Mutations in a minibinder designed against a Pannonibacter N-acetyltransferase

The target is a GNAT family N-acetyltransferase from Pannonibacter.

Target sequence: MTLGIASGRLRLRPLAATDIDRVARFLGDFEVAGMLARVPHPYDRADGLEKLRAAEAAAARWPDVEEIGFAIDHDDGLVGAMSFRALRATPVIGYWLGRPYWGQGLMSEAVRAALGWLFTATGAAAVEASVMQDNPASSALLRKQGFDVIGPDACSSLARCGTVPAIRMRLERAAFLGSSNA

Starting binder sequence: MSLYDELIKLLTKKEITEKDYKEKDKLVEKFLESYSPSMSYELRALEKAVKKFKEKYKKEQEEKKQ

Structure prediction before any mutation:
Amino acid sequence: MTLGIASGRLRLRPLAATDIDRVARFLGDFEVAGMLARVPHPYDRADGLEKLRAAEAAAARWPDVEEIGFAIDHDDGLVGAMSFRALRATPVIGYWLGRPYWGQGLMSEAVRAALGWLFTATGAAAVEASVMQDNPASSALLRKQGFDVIGPDACSSLARCGTVPAIRMRLERAAFLGSSNA
Amino acid sequence: MSLYDELIKLLTKKEITEKDYKEKDKLVEKFLESYSPSMSYELRALEKAVKKFKEKYKKEQEEKKQ
Repeated sequence: MTLGIASGRLRLRPLAATDIDRVARFLGDFEVAGMLARVPHPYDRADGLEKLRAAEAAAARWPDVEEIGFAIDHDDGLVGAMSFRALRATPVIGYWLGRPYWGQGLMSEAVRAALGWLFTATGAAAVEASVMQDNPASSALLRKQGFDVIGPDACSSLARCGTVPAIRMRLERAAFLGSSNA
Repeated sequence: MSLYDELIKLLTKKEITEKDYKEKDKLVEKFLESYSPSMSYELRALEKAVKKFKEKYKKEQEEKKQ
């Protein structure tokens, strides 16, 4: 399995050492980190280096891993990241985009490319997501990709130091592939 | 639920009881007993979360004394 995906103006590729300063800068921004459940806060360069080590180990063990991730590359640099965790069960997608890159349709493109990769590279029957209720941009994005709300959820947010209400969303493999006339 | 996930859920509670504080110590001990170098990212996240948890508990205890 190749861990590089080209999609229009984006490339989903392995995280690299040259990305870490940007990762730390973007995730050091509370407006970004506060919408994520599993990100250390405050986020510093050492956190990024440990994430790089974990990502390298996962790539080396693929496909026998619980989590796999990608840097989102746009115009010669990392602009965000995405991952699938719980790969041995129903995968859960997570993603973030650096604040300067919001509002440009980049995350929609990245998510669709990643879903295409997941359903081609694995036998997953579905993908799920947990979206904080006060992040309607993310839930709207996932609805456009064909995800449906399947119930309430909660996110334990390290950055917010608390549990926030969320919704659980799900996309079936058959629904994704059936809608993929493009 | 993994031990890491149990810790994160506990460490992010809105109200922290004395029971929660003692439970945090037990779960941290269990995590360290099973620790390996591959878990260094999780350890860093937990260290930061535990610090915030202790500060929050201390503030809540001071407020209750007033």

All structures and effects on binding are a prediction model's estimates, presumably reasonable but not measured.

The first candidate carries S38E, and due to this mutation the predicted interaction is reinforced. The starting binder has no reliable placement on the target, whereas the new loop glutamate rests against target A58 and forms a salt bridge with target R61. This charge pair, which serine cannot make, plausibly helps locate the binder. The candidate becomes the incumbent, the best design so far, on which further mutations are made.

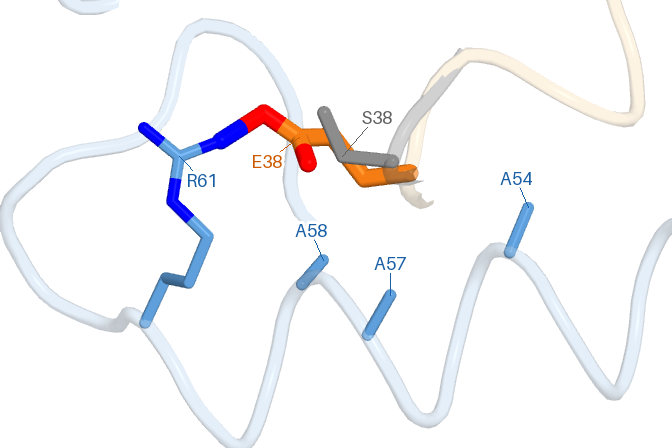
S38E near target A54, A57, A58 and R61, with the old binder laid onto the new pose (old side chain gray, new orange, target residues blue). Each close-up shows one of several predicted models, with close polar atoms joined by dashes; the text follows the consensus of the predictions, so the two can differ.

The K48R variant is predicted to bind less strongly than the incumbent. Binder K48, in helix 3, hydrogen-bonds to the backbone of target P42 and forms salt bridges with target D44 and D47. Arginine preserves the charge, yet the pose becomes uncertain, suggesting that its broad guanidinium group fits this site less well. Lysine stays.

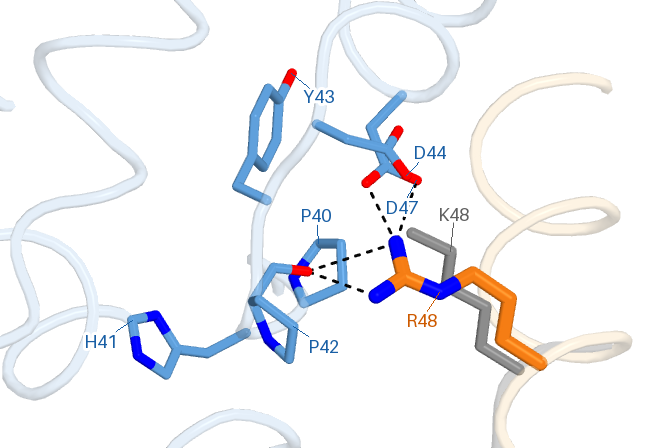
K48R with target P40, H41, P42, Y43, D44 and D47.

If the binder is mutated by R44Q, it is expected to bind far less strongly. Binder R44, also in helix 3, pairs with the carboxylates of target D44 and D47 and lies against target A46, D47 and E50. The shorter, neutral glutamine cannot form salt bridges, which may be why the candidate has no dependable pose. R44 is retained.

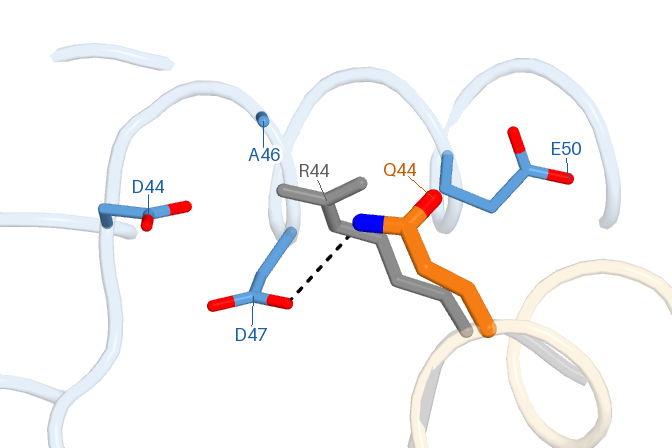
R44Q with target D44, A46, D47 and E50.

For T12V, the direction of predicted binding is sharply upward. Binder T12, in helix 1, contacts target C161, and valine extends the contact to target G162. Exchanging a hydroxyl for a methyl keeps the branched shape and probably suits this weakly polar stretch of strand, although the contact change is modest for so large an effect. V12 is carried forward.

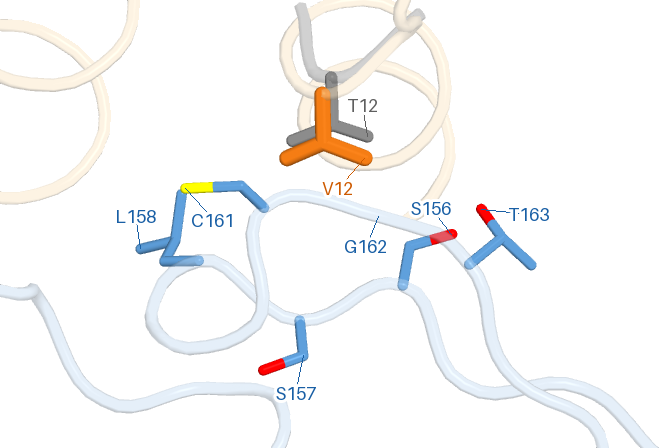
T12V with target S156, S157, L158, C161, G162 and T163.

Modelled binding after E42D is weaker. Binder E42, in helix 3, forms a salt bridge with target R38 despite lying near the like-charged target E67. Aspartate, perhaps too short, loses that bridge and sits near another acid, target E50. The binder backbone gains hydrogen bonds to target R53, but binder E38 parts from target A58 and R61. The incumbent stands.

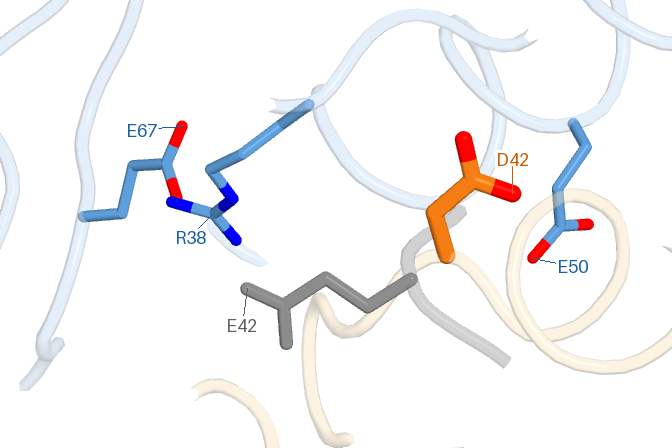
E42D with target R38, E50 and E67.

The computed binding call for E42W is a loss. Tryptophan lies against target R38 and E67 and hydrogen-bonds to the latter, removing the like-charge pairing but also the salt bridge. Together with the aspartate result, this suggests that an acid long enough to reach target R38 is worth more here than added surface. E42 is kept.

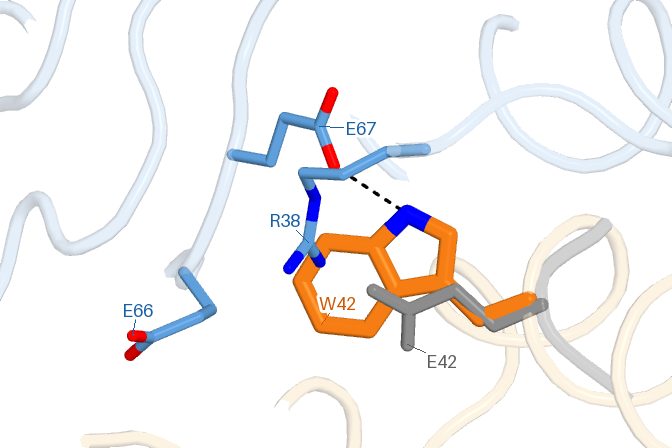
E42W with target R38, E66 and E67.

Due to D5Q, K9N, P37F and A45I together, the predicted interaction is undermined. In binder helix 1, Q5 gives up the salt bridge from D5 to target R38, while N9 turns a glancing contact with target S156 into a hydrogen bond. In the binder loop, P37 grazes the target and F37 makes no lasting contact. In helix 3, I45 broadens the contact with target P40 to include R38, V39 and L158. Binder E38 also trades target A58 and R61 for target E66 and R88. No single mutation can be blamed, and none is kept.

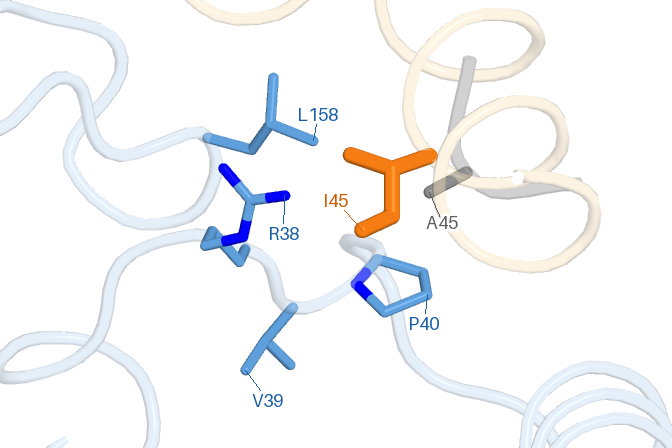
A45I with target R38, V39, P40 and L158.

The Y41G variant is modelled as binding more strongly than the incumbent. Binder Y41, in helix 3, presses against target P40, Y43, E50 and K51, whereas glycine only brushes target E50, K51 and A54. New hydrogen bonds to the target backbone appear, from binder Y4 to R38 and from binder S40 to E50 and A54. Removing the ring may let the helix settle closer. This candidate becomes the incumbent.

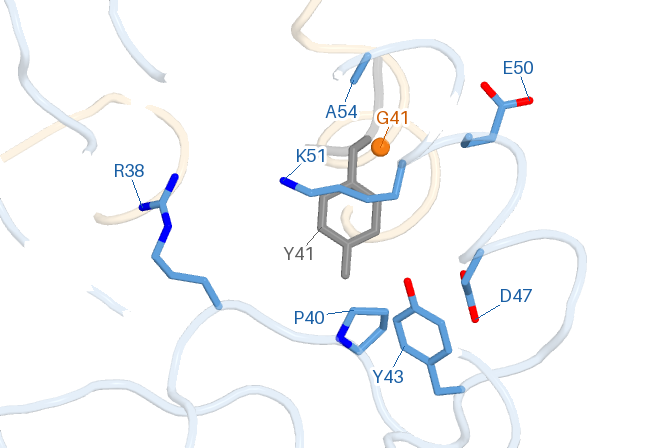
Y41G with target R38, P40, Y43, D47, E50, K51 and A54.

If the binder receives V28I, it is expected to bind much less strongly. Neither side chain at this helix 2 position makes steady contact with the target, though binder E38 loses its packing against target R61. The contacts do not explain a loss this large. V28 remains.

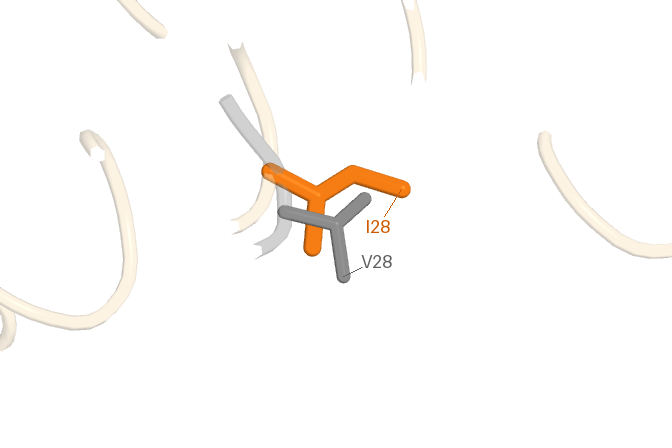
V28I, with no target residue close enough to be drawn.

For S40Y, predicted binding moves steeply downward. Binder S40, in helix 3, hydrogen-bonds to target E50 and to the backbone of target E50 and A54. With tyrosine, the binder can no longer be placed reliably. A site this close to the target helix probably has room for a small hydroxyl side chain but not a ring, and serine stays.

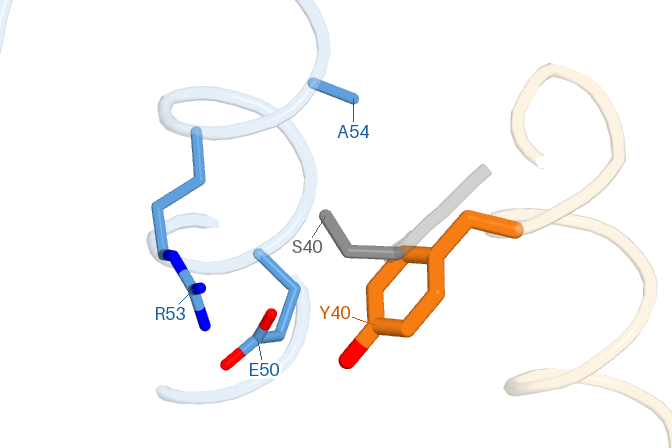
S40Y with target E50, R53 and A54.

Binding after Y4W, E38D, R44N and K52L is predicted to be far weaker. All the replaced residues engage the target: Y4 at target R38, E38 at target A57, A58 and R61, R44 around target D44 and D47, and K52 at the backbone of target H41. The candidate lacks a trustworthy pose and is dropped. The earlier R44Q result makes the lost arginine a suspect, but the effects cannot be separated.

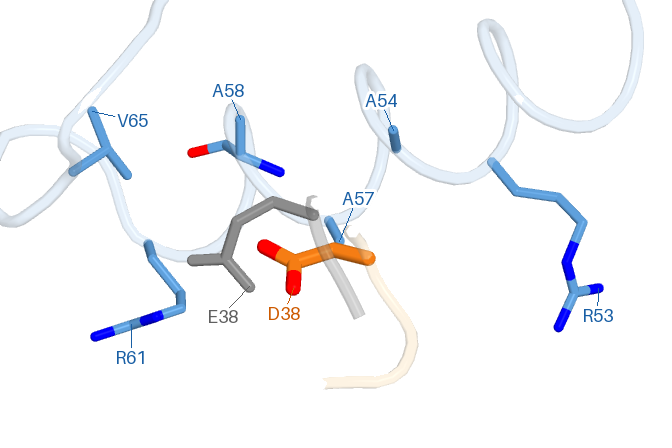
E38D with target R53, A54, A57, A58, R61 and V65, the variant laid onto the earlier design's pose.

The computed binding call for K48M is a large loss. Methionine resembles the aliphatic stem of lysine but lacks the ammonium group that bonds to target D47 and the backbone of target P42, and the pose becomes ill defined. Since arginine also fares poorly, both the charge and the shape of the lysine tip appear to matter. K48 is retained.

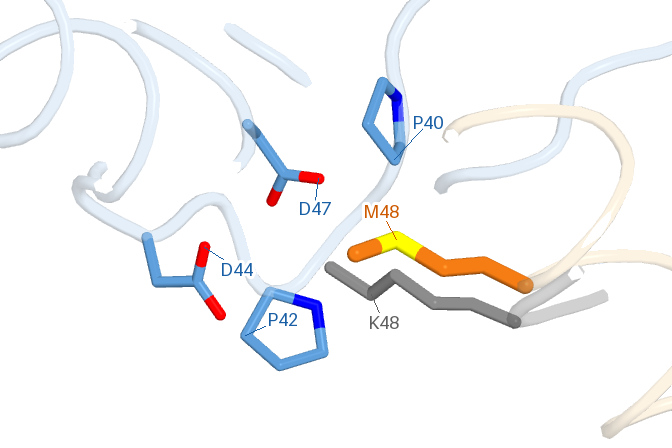
K48M with target P40, P42, D44 and D47, the variant laid onto the earlier design's pose.

Due to Y4A, the modelled interaction is severely undermined. Binder Y4, in helix 1, leans on target R38 and hydrogen-bonds to its backbone. With alanine no convincing pose emerges, possibly because a methyl group is too small to support that arginine. The incumbent is unchanged.

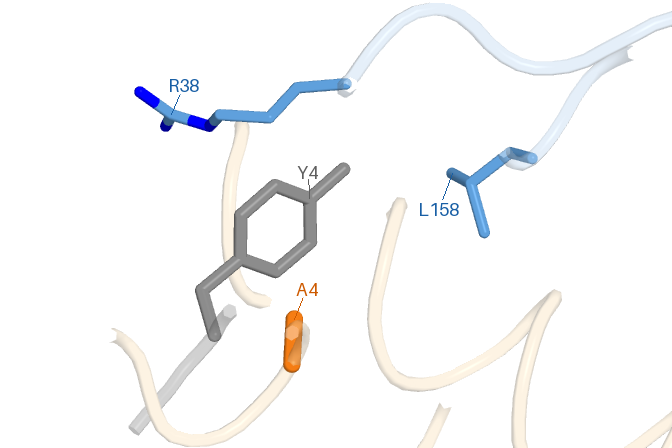
Y4A with target R38 and L158.

The variant combining I8T, K9Q, P37D and A49P is predicted to bind far less strongly than the incumbent. Binder I8, in helix 1, sits against target S156 and L158, while the other replaced residues only skim the target. Threonine may weaken that packing and proline may distort helix 3, but neither cause is isolated. The candidate has no settled placement and is discarded.

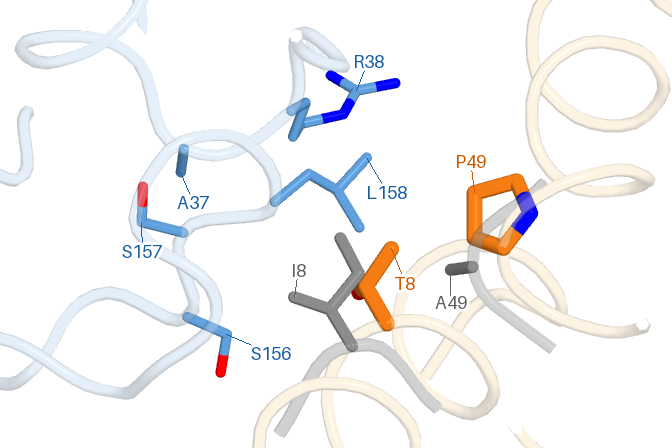
I8T and A49P with target A37, R38, S156, S157 and L158.

If the binder is mutated by K52G, it is expected to bind much less strongly. Binder K52 hydrogen-bonds to the backbone of target H41; glycine makes no steady contact and may also loosen helix 3. Binder V12 and E38 lose their packing against target L158 and R61, respectively. New contacts from binder D5 to target S156 and from binder E38 to target V65 and E66 apparently do not compensate. K52 stays.

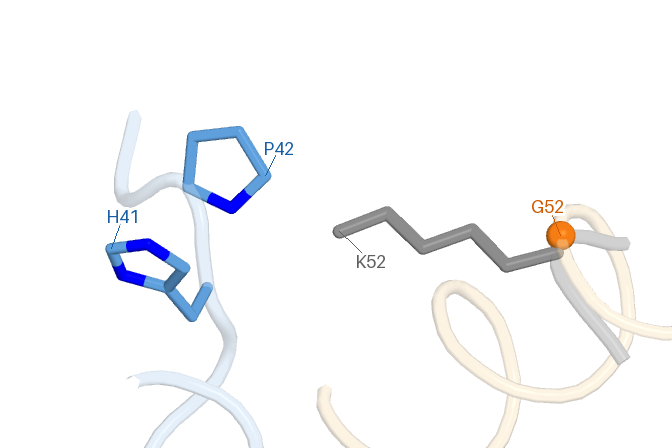
K52G with target H41 and P42.

For G41D, the direction of predicted binding is downward. Where glycine makes only light contact, aspartate meets target P40 and forms a salt bridge with target K51, but also approaches the like-charged target E67. Contacts shift elsewhere: binder S2 gains a hydrogen bond to target R38, binder Y4 loses its own, and binder V12 leaves target L158. As with tyrosine, a side chain here may disturb the seating of the binder. G41 is kept.

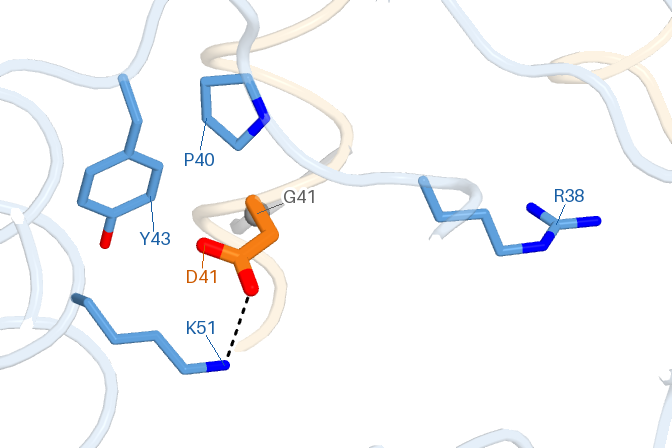
G41D with target R38, P40, Y43 and K51, the old binder laid onto the new pose.

Binding after Y4T, E6K, T17S and S34N is computed to be stronger. Binder T4 still rests against target R38 but lacks the tyrosine's hydrogen bond to its backbone, while binder S2 gains a hydrogen bond to the same arginine. Binder positions 6 (helix 1), 17 (a loop) and 34 (helix 2) have no persistent target contact before or after. The gain cannot be assigned to one mutation, and all four pass into the new incumbent.

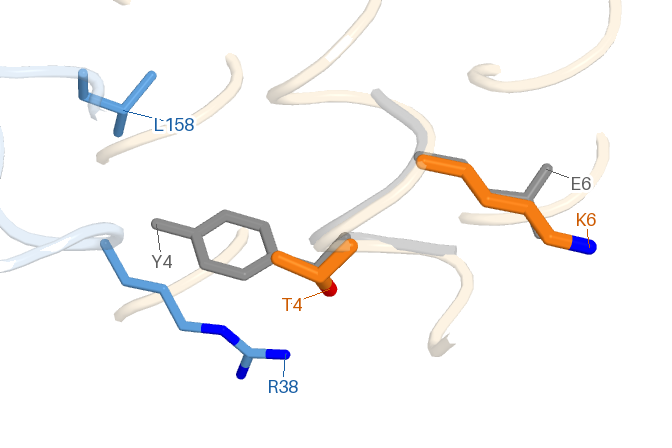
Y4T and E6K with target R38 and L158.

The predicted binding call for T4L is a loss. Leucine, like threonine, lies against target R38, so the contacts do not account for the difference. The larger, wholly nonpolar side chain is not adopted.

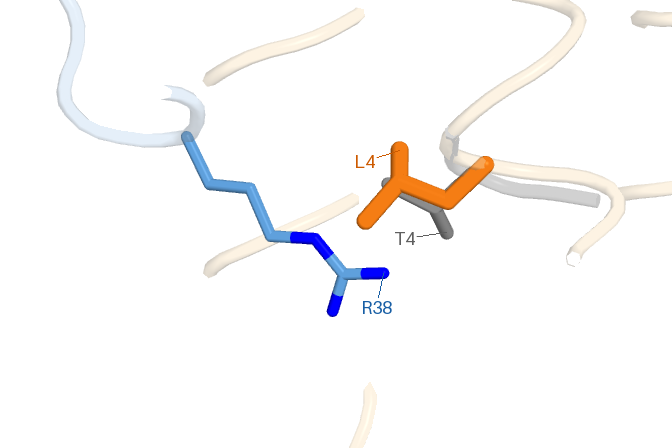
T4L with target R38.

The best design overall carries Y4T, E6K, T12V, T17S, S34N, S38E and Y41G. It has a confidently modelled interface and is predicted to bind far more strongly than the starting binder.

Final binder sequence: MSLTDKLIKLLVKKEISEKDYKEKDKLVEKFLENYSPEMSGELRALEKAVKKFKEKYKKEQEEKKQ

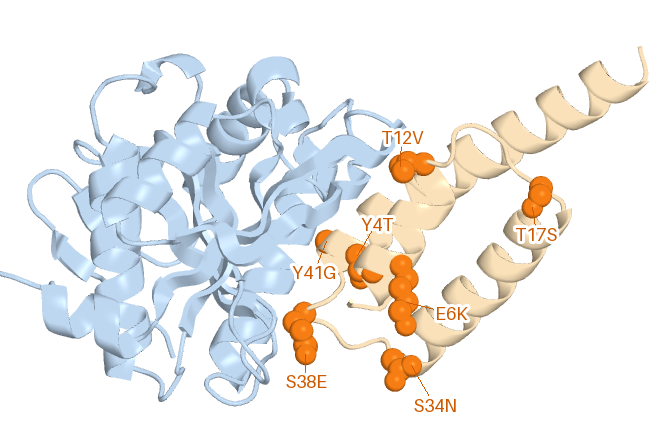
The whole final complex, with the target pale blue, the binder pale orange and side chains that differ from the start as orange spheres.

The predictions favor a binder whose helix 3 and preceding loop present well-matched charges: E38 to target R61, E42 to target R38, R44 to target D44 and D47, and K48 to target D47. Hydrogen bonds to the target backbone come from binder K48 (to P42), K52 (to H41) and S40 (to E50 and A54). Small residues suit the rest of this face, with serine at 40, glycine at 41 and A45 against target P40. On helix 1, nonpolar I8 and V12 cover target S156, L158, C161 and G162, while T4 and D5 join binder S2 around target R38. Threonine at position 4 is preferred to leucine, and tyrosine to alanine.

The predictions disfavor removing the charge at binder positions 44 or 48, stripping the side chain from 52, and adding bulk at 40 or 41, even where it creates local contacts. They also caution against seemingly conservative exchanges such as E42D, K48R and, away from the interface, V28I.